# One helical binder, mutation by mutation, against a DUF6415 family protein

The target is a DUF6415 family protein from Streptomyces, linked to natural product biosynthesis. The binder is a small helical protein of 80 residues. Nothing here was tested at the bench: the structures and every effect on binding are a model's predictions.

Target sequence: MIAGLKTWTPVPVVEIVATLDRVLESPVPPLDRELVYIHWQLRSWHARLGNIASADARCPGSVLRLVESGREIGLDPIGDGTGALGTVRRLATALSALLDEVVHRHGLRVDDGEEEHNPVNRARRSP

Starting design: MASSSTWSGIQREYRRRRREIFARLRPEAFPELEYYDQMAEAYLFKIISGEGDTEELYRDYEETLRKVIALFDEVEALEA

Modelled complex:
Amino acid sequence: MIAGLKTWTPVPVVEIVATLDRVLESPVPPLDRELVYIHWQLRSWHARLGNIASADARCPGSVLRLVESGREIGLDPIGDGTGALGTVRRLATALSALLDEVVHRHGLRVDDGEEEHNPVNRARRSP
Amino acid sequence: MASSSTWSGIQREYRRRRREIFARLRPEAFPELEYYDQMAEAYLFKIISGEGDTEELYRDYEETLRKVIALFDEVEALEA
Repeated sequence: MIAGLKTWTPVPVVEIVATLDRVLESPVPPLDRELVYIHWQLRSWHARLGNIASADARCPGSVLRLVESGREIGLDPIGDGTGALGTVRRLATALSALLDEVVHRHGLRVDDGEEEHNPVNRARRSP
Repeated sequence: MASSSTWSGIQREYRRRRREIFARLRPEAFPELEYYDQMAEAYLFKIISGEGDTEELYRDYEETLRKVIALFDEVEALEA
């Protein structure tokens, strides 16, 4: 049991980008139940990146605004149908902007999820 | 959104280049670049807030980002 290290996971940039592209650029929108799952994923990723950014006392105000705005979107009900897609796309937009800021400032430990073997050799396997 | 689209890719390119360029150049030395960079931030937060016509906002945001990227290209050309 590796409780302390279970909260330390690399940022899965490739997976995040693929999900952002699917939500923002795909001509075929995800199904409603997929949108619920994607919303949860985006919210979770945004929260992690926001916590990393906010922990740095030197975090610029513009980055903190992205963190706050995305957090507020995550509190909104997802809705269904067209409303759900709209909410997911707003969150994806905020996450896309936040991702690059955090990766550069804090994220030397960026992991693609598929290609990198974690140096601490935790049992983290891509599906 | 049937575009070959790349506004999310363009957004990521914009942020990467912005970080690189503003690390070595002061934005106030290039007022046109600073102006359009501020406009891009304004559109971003309009999109995030859920205001108005989302398709029009995404299009206007993309156009603004392409303008900023073109200005980044001009700045880098002057440095070469």

How does the starting design sit? In the computed complex, its helix 1 runs past two acidic patches on the target, with binder R12 pairing with target D21, R15 with E101 and R19 with D100. S8 hydrogen-bonds to target D21 and E25, Q11 to S96, and W7 packs against L24 and T93. Helix 2 brings greasy side chains: I48 fits among target S69, I73 and A94, while F45 lies on R65 and L66. Helix 3 adds Y58, which packs on target R89 and hydrogen-bonds to T93.

Each mutant below is compared with the parent, meaning the best design so far.

## Y61F

What happens when Y61, on helix 3 of the binder, loses only its hydroxyl? In the parent it has no steady contact with the target.

The mutation is expected to hurt badly, and the parent stays. The model no longer settles on a dependable placement for the binder, so there are no new contacts to read. Nor do the old ones explain the result, since Y61 was not holding the target.

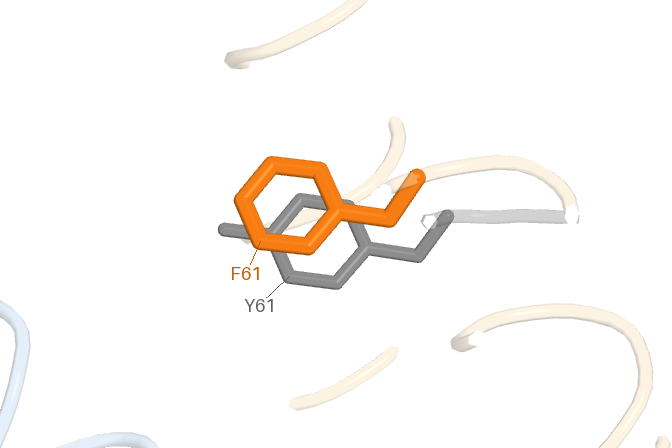
Close-up of Y61F, with the old side chain in gray and the new one in orange; no target residue, which would be blue, is close enough to be drawn. These views use one predicted model apiece and draw its polar contacts as dashes; the discussion ignores those that don't recur across predictions.

## G9K and L44Y

Can the binder take more bulk at two places at once? G9 on helix 1 has no lasting contact with the target, and L44 on helix 2 only grazes target L66, T93 and A97. This mutant puts lysine at 9 and tyrosine at 44.

Predicted binding is much weaker, and the parent is kept. The pose is no longer reliable, so the new side chains cannot be assigned partners. Both are much larger than what they replace, and crowding is a possible reason, but the pair cannot be separated.

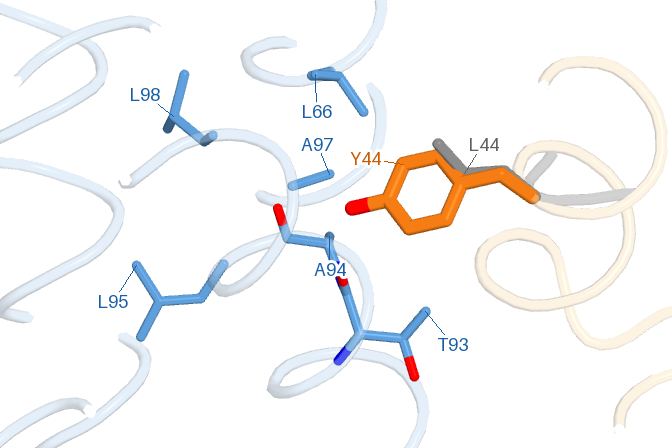
Close-up of L44Y, laid onto the earlier design's pose, with target L66, T93, A94, L95, A97 and L98.

## R15Q

Does R15 need its charge? On helix 1, this binder arginine forms a salt bridge with target E101, hydrogen-bonds to the backbone of A97, and packs along A97, D100 and E101. Glutamine is polar too, but neutral.

Computed binding goes down sharply, so the parent is unchanged. No trustworthy arrangement replaces the old one. The likely reason is the lost positive charge, which faced two target acids.

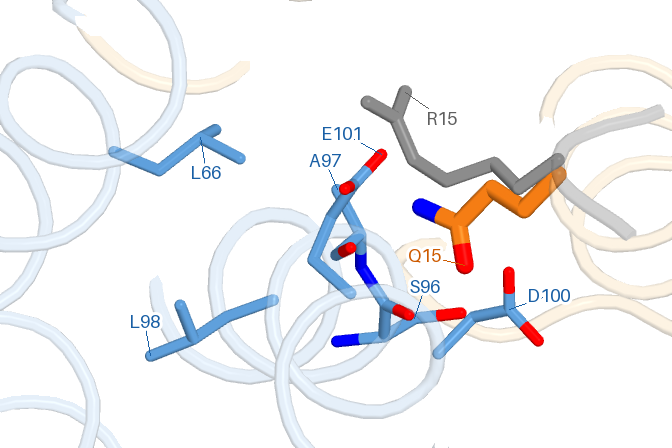
Close-up of R15Q, laid onto the earlier design's pose, with target L66, S96, A97, L98, D100 and E101.

## S49Y and Y58W

Would larger aromatic rings grip the target better? S49, on helix 2, lightly brushes target R90. Y58, on helix 3, packs on R89 and hydrogen-bonds to T93. The mutant carries tyrosine at 49 and tryptophan at 58.

The pair is expected to hurt a great deal, and the parent remains. The predicted complex loses its definition, leaving no contacts to compare. Tryptophan keeps an aromatic face but not tyrosine's hydroxyl, which may matter beside T93; S49Y could equally be at fault.

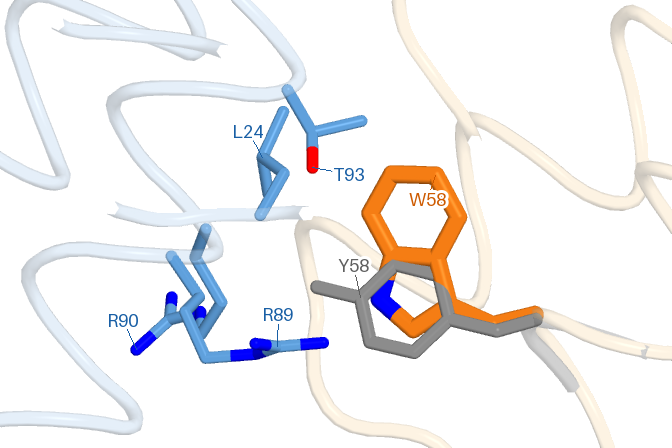
Close-up of Y58W, laid onto the earlier design's pose, with target L24, R89, R90 and T93.

## I48A and Y58F

What if two contact residues are trimmed together? I48, on helix 2, packs on target S69, I73 and A94, and its backbone hydrogen-bonds to R90. Y58 still touches R89 and T93. Alanine shortens the first, and phenylalanine removes the hydroxyl of the second.

Predicted binding is far weaker, so this mutant is not carried forward. The model cannot place it with confidence. Alanine probably fills too little of the greasy site, though the loss of Y58's hydroxyl may contribute.

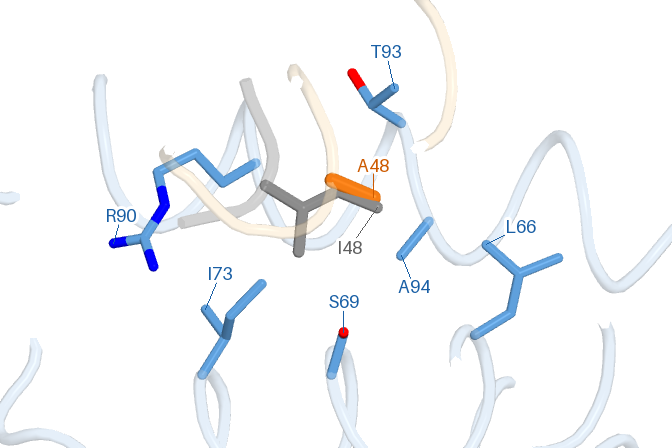
Close-up of I48A, with target L66, S69, I73, R90, T93 and A94.

## I48N and Y58W

And if position 48 keeps some size but turns polar? The parent's I48 has the same greasy neighbors, target S69, I73 and A94, and Y58 the same hold on R89 and T93. Here asparagine replaces the isoleucine, and tryptophan the tyrosine.

Computed binding again falls by a large margin, and the parent stands. Once more the placement is too uncertain to yield contacts. A polar amide is a poor match for the side chains of I73 and A94, which is a plausible cause, but Y58W travels with it.

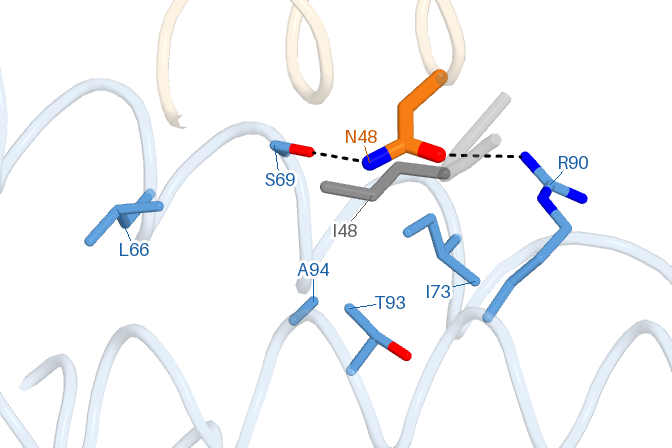
Close-up of I48N, with target L66, S69, I73, R90, T93 and A94.

## W7L

Is tryptophan the right greasy residue at the start of helix 1? W7 packs on target L24 and T93. Leucine is also greasy, but smaller and not aromatic.

The mutation is expected to help, and W7L becomes the new parent. L7 now makes a backbone hydrogen bond to target E25, while S8 gives up its own backbone bond to that residue. Q11 loses its packing on S96 and A97, and L44 gains packing on L66. A smaller side chain may simply let this end of the helix settle more comfortably.

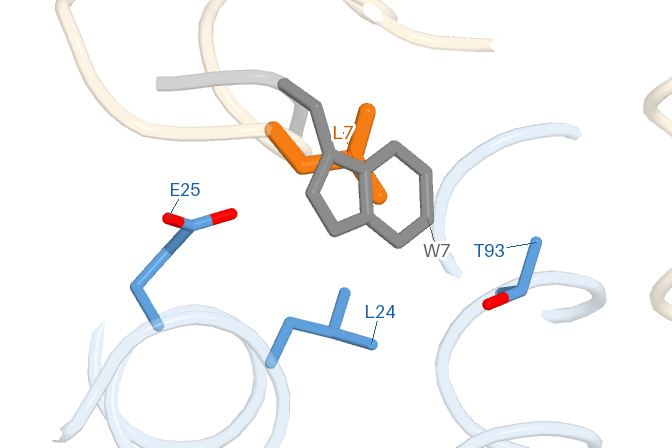
Close-up of W7L, with target L24, E25 and T93.

## G9L and E62D

Can G9 hold a greasy side chain instead? In the new parent it just grazes target D21. E62, on helix 3, has no steady target contact. The mutant has leucine at 9 and aspartate, one carbon shorter but equally charged, at 62.

Predicted binding is much weaker, and the W7L parent is retained. The pose becomes unreliable. Glycine has no side chain, so any replacement needs room that may not exist beside the target; still, the two mutations were not tried apart.

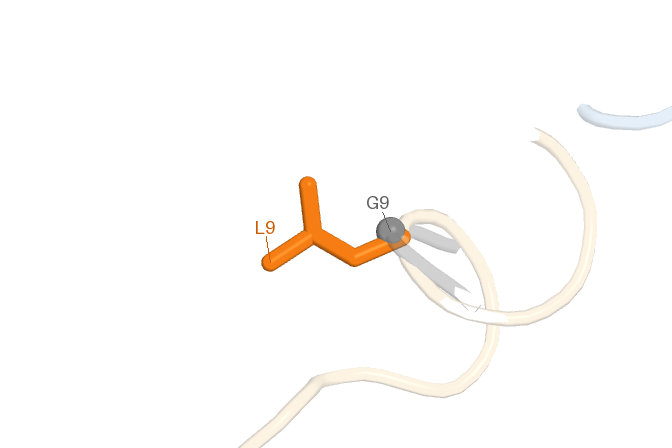
Close-up of G9L; no target residue is close enough to be drawn.

## S5F and F45I

Does moving aromatic bulk from one place to another change the fit? S5, in the loop before helix 1, has no steady target contact, whereas F45, on helix 2, packs on target R65 and L66. Phenylalanine goes in at 5 and isoleucine at 45.

Computed binding goes down, though less drastically than in several other mutants, and the parent stays. F5 finds no steady partner, and I45 loses both of the old ones. L44 also leaves L66 and A97, while Q11 regains S96 and A97 and R19 pairs with E101. Isoleucine's smaller size may explain the lost contact at 45, but the overall drop belongs to the pair.

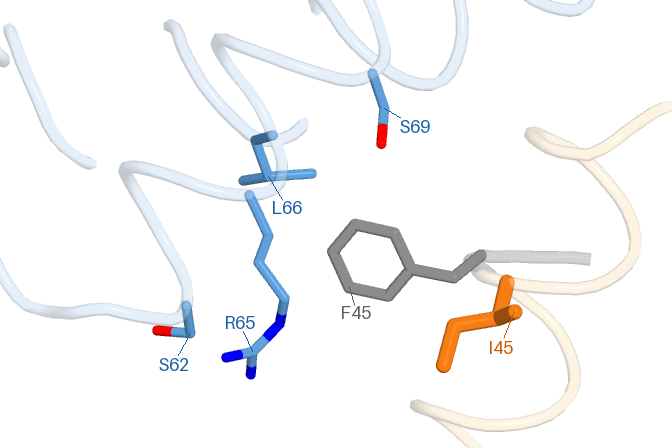
Close-up of F45I, with target S62, R65, L66 and S69.

## I48L and E62Y

What does a change of shape, without a change of greasiness, do at position 48? I48 now packs on target S69 and A94, with its backbone bonded to R90. E62 has no steady contact. Leucine replaces the first and tyrosine the second.

Predicted binding is far stronger, and this double mutant is the new parent. L48 packs on S69, I73, T93 and A94 and keeps the backbone bond to R90, while I47 adds another. Q11 packs again on S96 and A97, and Y62 lightly touches L24. Leucine's different branching may suit the site better, but how much Y62 contributes is unknown.

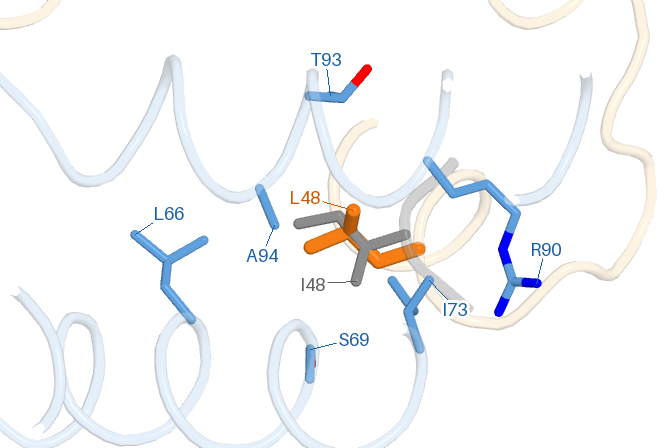
Close-up of I48L, with target L66, S69, I73, R90, T93 and A94.

## R15Q and F45Q

How does the new parent respond to neutral glutamines at both 15 and 45? R15 now sits lightly against target L66, A97, D100 and E101, and F45 packs on R65 and L66.

The double mutant is expected to hurt, and the parent is kept. Q15 packs on A97, but Q45 has no steady contact. Y58 gains packing on R89 while E55 loses its salt bridge to that same residue. Losing R15's charge near two acids is a likely part of the cause.

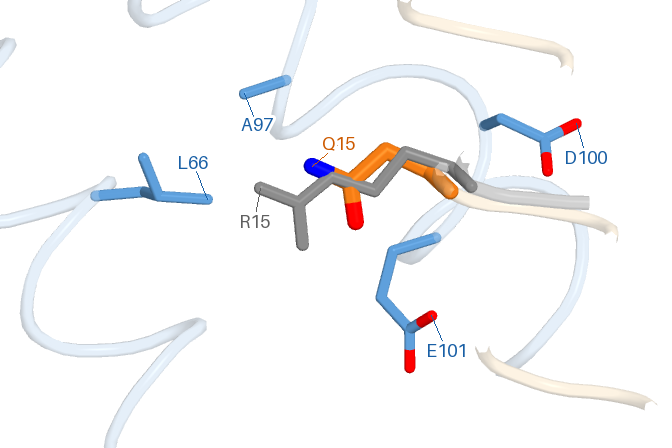
Close-up of R15Q, with target L66, A97, D100 and E101.

## R15Q, with F45 left in place

What does R15Q do alone in this parent? The old arginine has the same light contacts with target L66, A97, D100 and E101.

Computed binding drops steeply, and the parent does not change. Q15 grazes A97, D100 and E101, so proximity survives while the charge does not, which again fits a need for a positive side chain. Elsewhere Q11 leaves A97, I47 loses its backbone bond to R90, and L44 gains A97. Because adding F45Q gave a milder loss, the glutamine at 45 does not appear to deepen the damage.

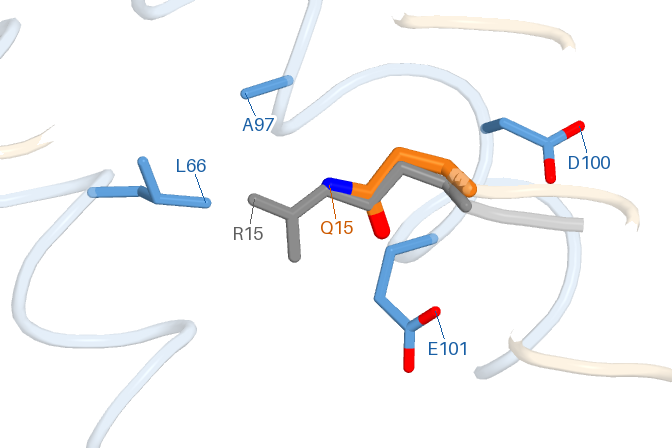
Close-up of R15Q on its own, with target L66, A97, D100 and E101.

## Y58T and Y61M

Do the two helix 3 tyrosines need their rings? Y58 lightly touches target R89, R90 and T93, and Y61 grazes T93. Threonine keeps a hydroxyl at 58 but no ring; methionine at 61 is greasy and flexible.

Predicted binding is much weaker, so the parent carries on. The model gives no dependable pose. Losing both aromatic rings is the obvious suspect, although the contacts they made were slight.

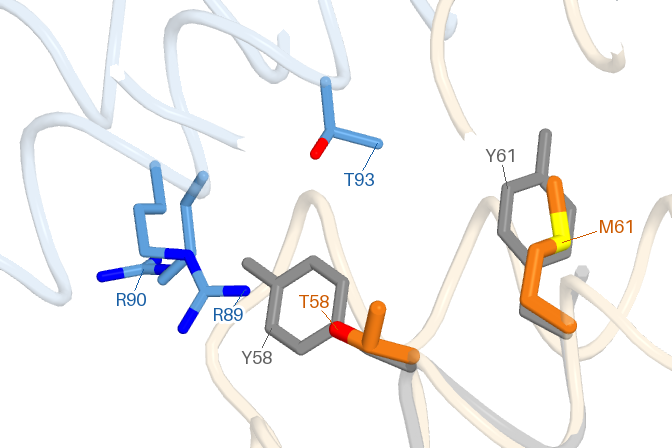
Close-up of Y58T and Y61M, laid onto the earlier design's pose, with target R89, R90 and T93.

## R12Y and R19T

Can helix 1 give up two of its arginines? R12 packs on target V17 and L99, while R19 forms a salt bridge with D100 and packs on H104. Tyrosine and threonine, both uncharged, take their places.

The pair is expected to hurt severely, and the parent holds. Y12 still packs on V17 but not L99, and T19 keeps H104 without the salt bridge. R15 moves onto D100, but T6 leaves D21, S8 leaves L20 and Q11 leaves S96. Removing two positive charges near an acidic surface is a reasonable explanation.

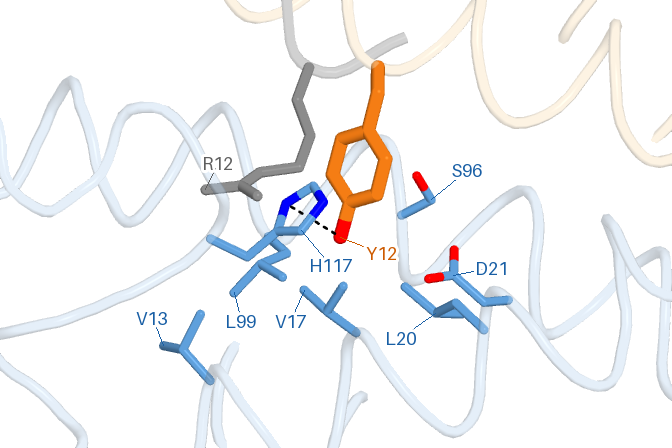
Close-up of R12Y, with target V13, V17, L20, D21, S96, L99 and H117.

## L7N and F45P

Would a polar residue at 7 do as well as a greasy one? L7 packs on target L24 and E25 and makes a backbone bond to E25; F45 packs on R65 and L66. The mutant has asparagine at 7 and proline at 45.

Computed binding falls heavily, and the parent is retained. N7 keeps the backbone bond and adds a side-chain hydrogen bond to E25, but it no longer packs on L24. P45 has no steady contact, and I47 loses its bond to R90, even as R15 gains a salt bridge with D100. Proline commonly disrupts helices, so it may be to blame as much as the lost greasy contact at 7.

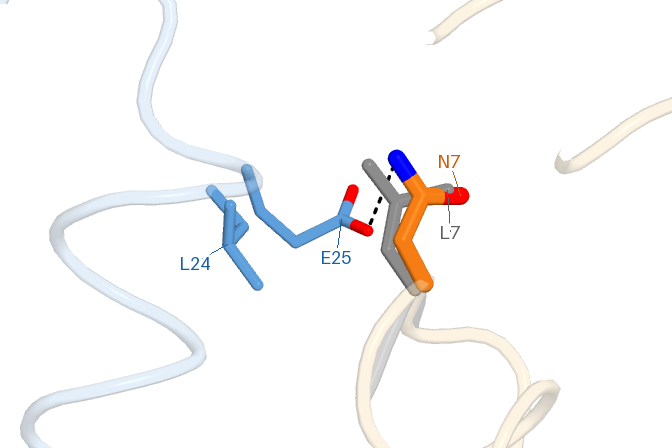
Close-up of L7N, with target L24 and E25.

## S8A

How much rests on one small hydroxyl? S8, on helix 1, packs on target L20 and hydrogen-bonds to D21. Alanine is almost the same size but cannot make that side-chain bond.

Predicted binding is far weaker, and the parent remains. No reliable pose is left to inspect. The missing hydrogen bond to D21 is the likely reason.

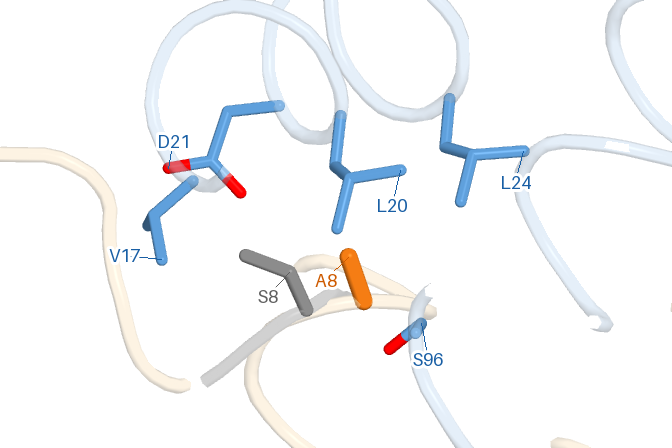
Close-up of S8A, with target V17, L20, D21, L24 and S96.

## Q11I and F45E

Can position 11 trade its hydrogen bond for a greasier surface? Q11, on helix 1, bonds to target S96 and packs on S96 and A97. F45 still packs on R65 and L66. Isoleucine goes in at 11 and glutamate at 45.

The double mutant is expected to help, and it becomes the new parent. I11 keeps the packing on S96 and A97 without the hydrogen bond, E45 has no steady contact, and R15 gains packing on E101. Isoleucine may suit the small, largely greasy neighborhood of A97, but the gain is shared with F45E.

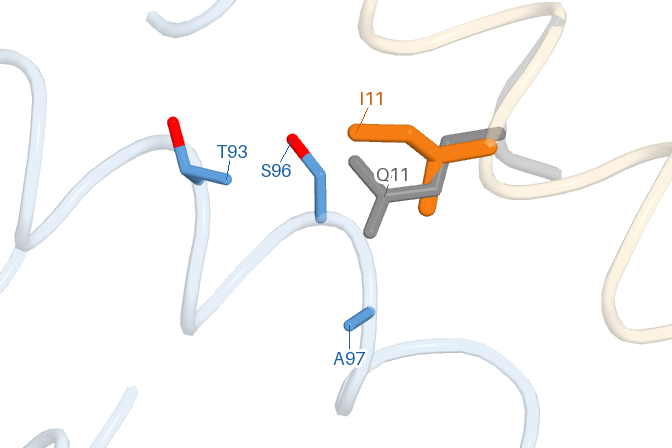
Close-up of Q11I, with target T93, S96 and A97.

## The final design

Which design is the overall best? It is this last parent, carrying W7L, Q11I, F45E, I48L and E62Y, with predicted binding far stronger than the starting design's.

Final design: MASSSTLSGIIREYRRRRREIFARLRPEAFPELEYYDQMAEAYLEKILSGEGDTEELYRDYYETLRKVIALFDEVEALEA

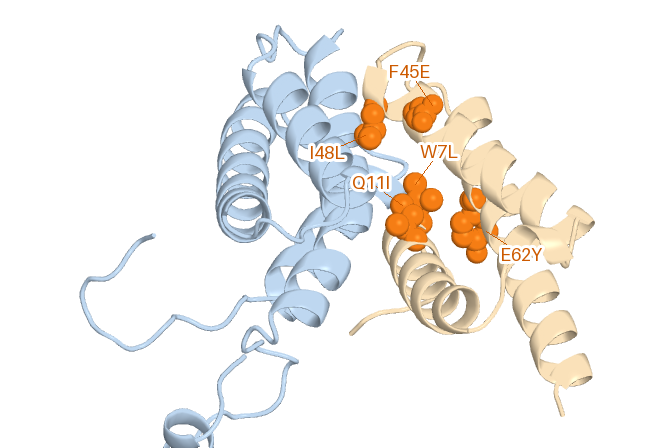
The whole final complex, with the target in pale blue, the binder in pale orange, and the side chains that differ from the start as orange spheres.

## What this target wants from a binder

Which positions carry the predicted interface? On helix 1, the predictions favor a medium-sized greasy residue at 7, near target L24: leucine beat tryptophan in a clean comparison. They favor serine at 8, bonded to target D21, since alanine alone was costly. Position 11 tolerates isoleucine against S96 and A97.

Where does charge belong? Arginine at 15 is the best-supported case, because glutamine alone did badly in two different parents. Arginines at 12 and 19 also suit the acids D100 and E101, though they were only replaced together.

What should fill the greasy site on helix 2? Leucine at 48, among target S69, I73, T93 and A94, looks best; alanine and asparagine fared badly, always alongside a change at 58. Aromatic contact at 45 seems dispensable, since glutamate there accompanied a gain.

What is best left alone? Tyrosine at 58 is worth keeping near R89: tryptophan, phenylalanine and threonine all accompanied large losses, though never alone. Y61 also looks sensitive, for reasons its contacts do not show. Side chains at G9 appear risky, but both came with another mutation. In short, the predictions favor well-fitted greasy residues at the center, positive charge toward D100 and E101, and caution with added bulk.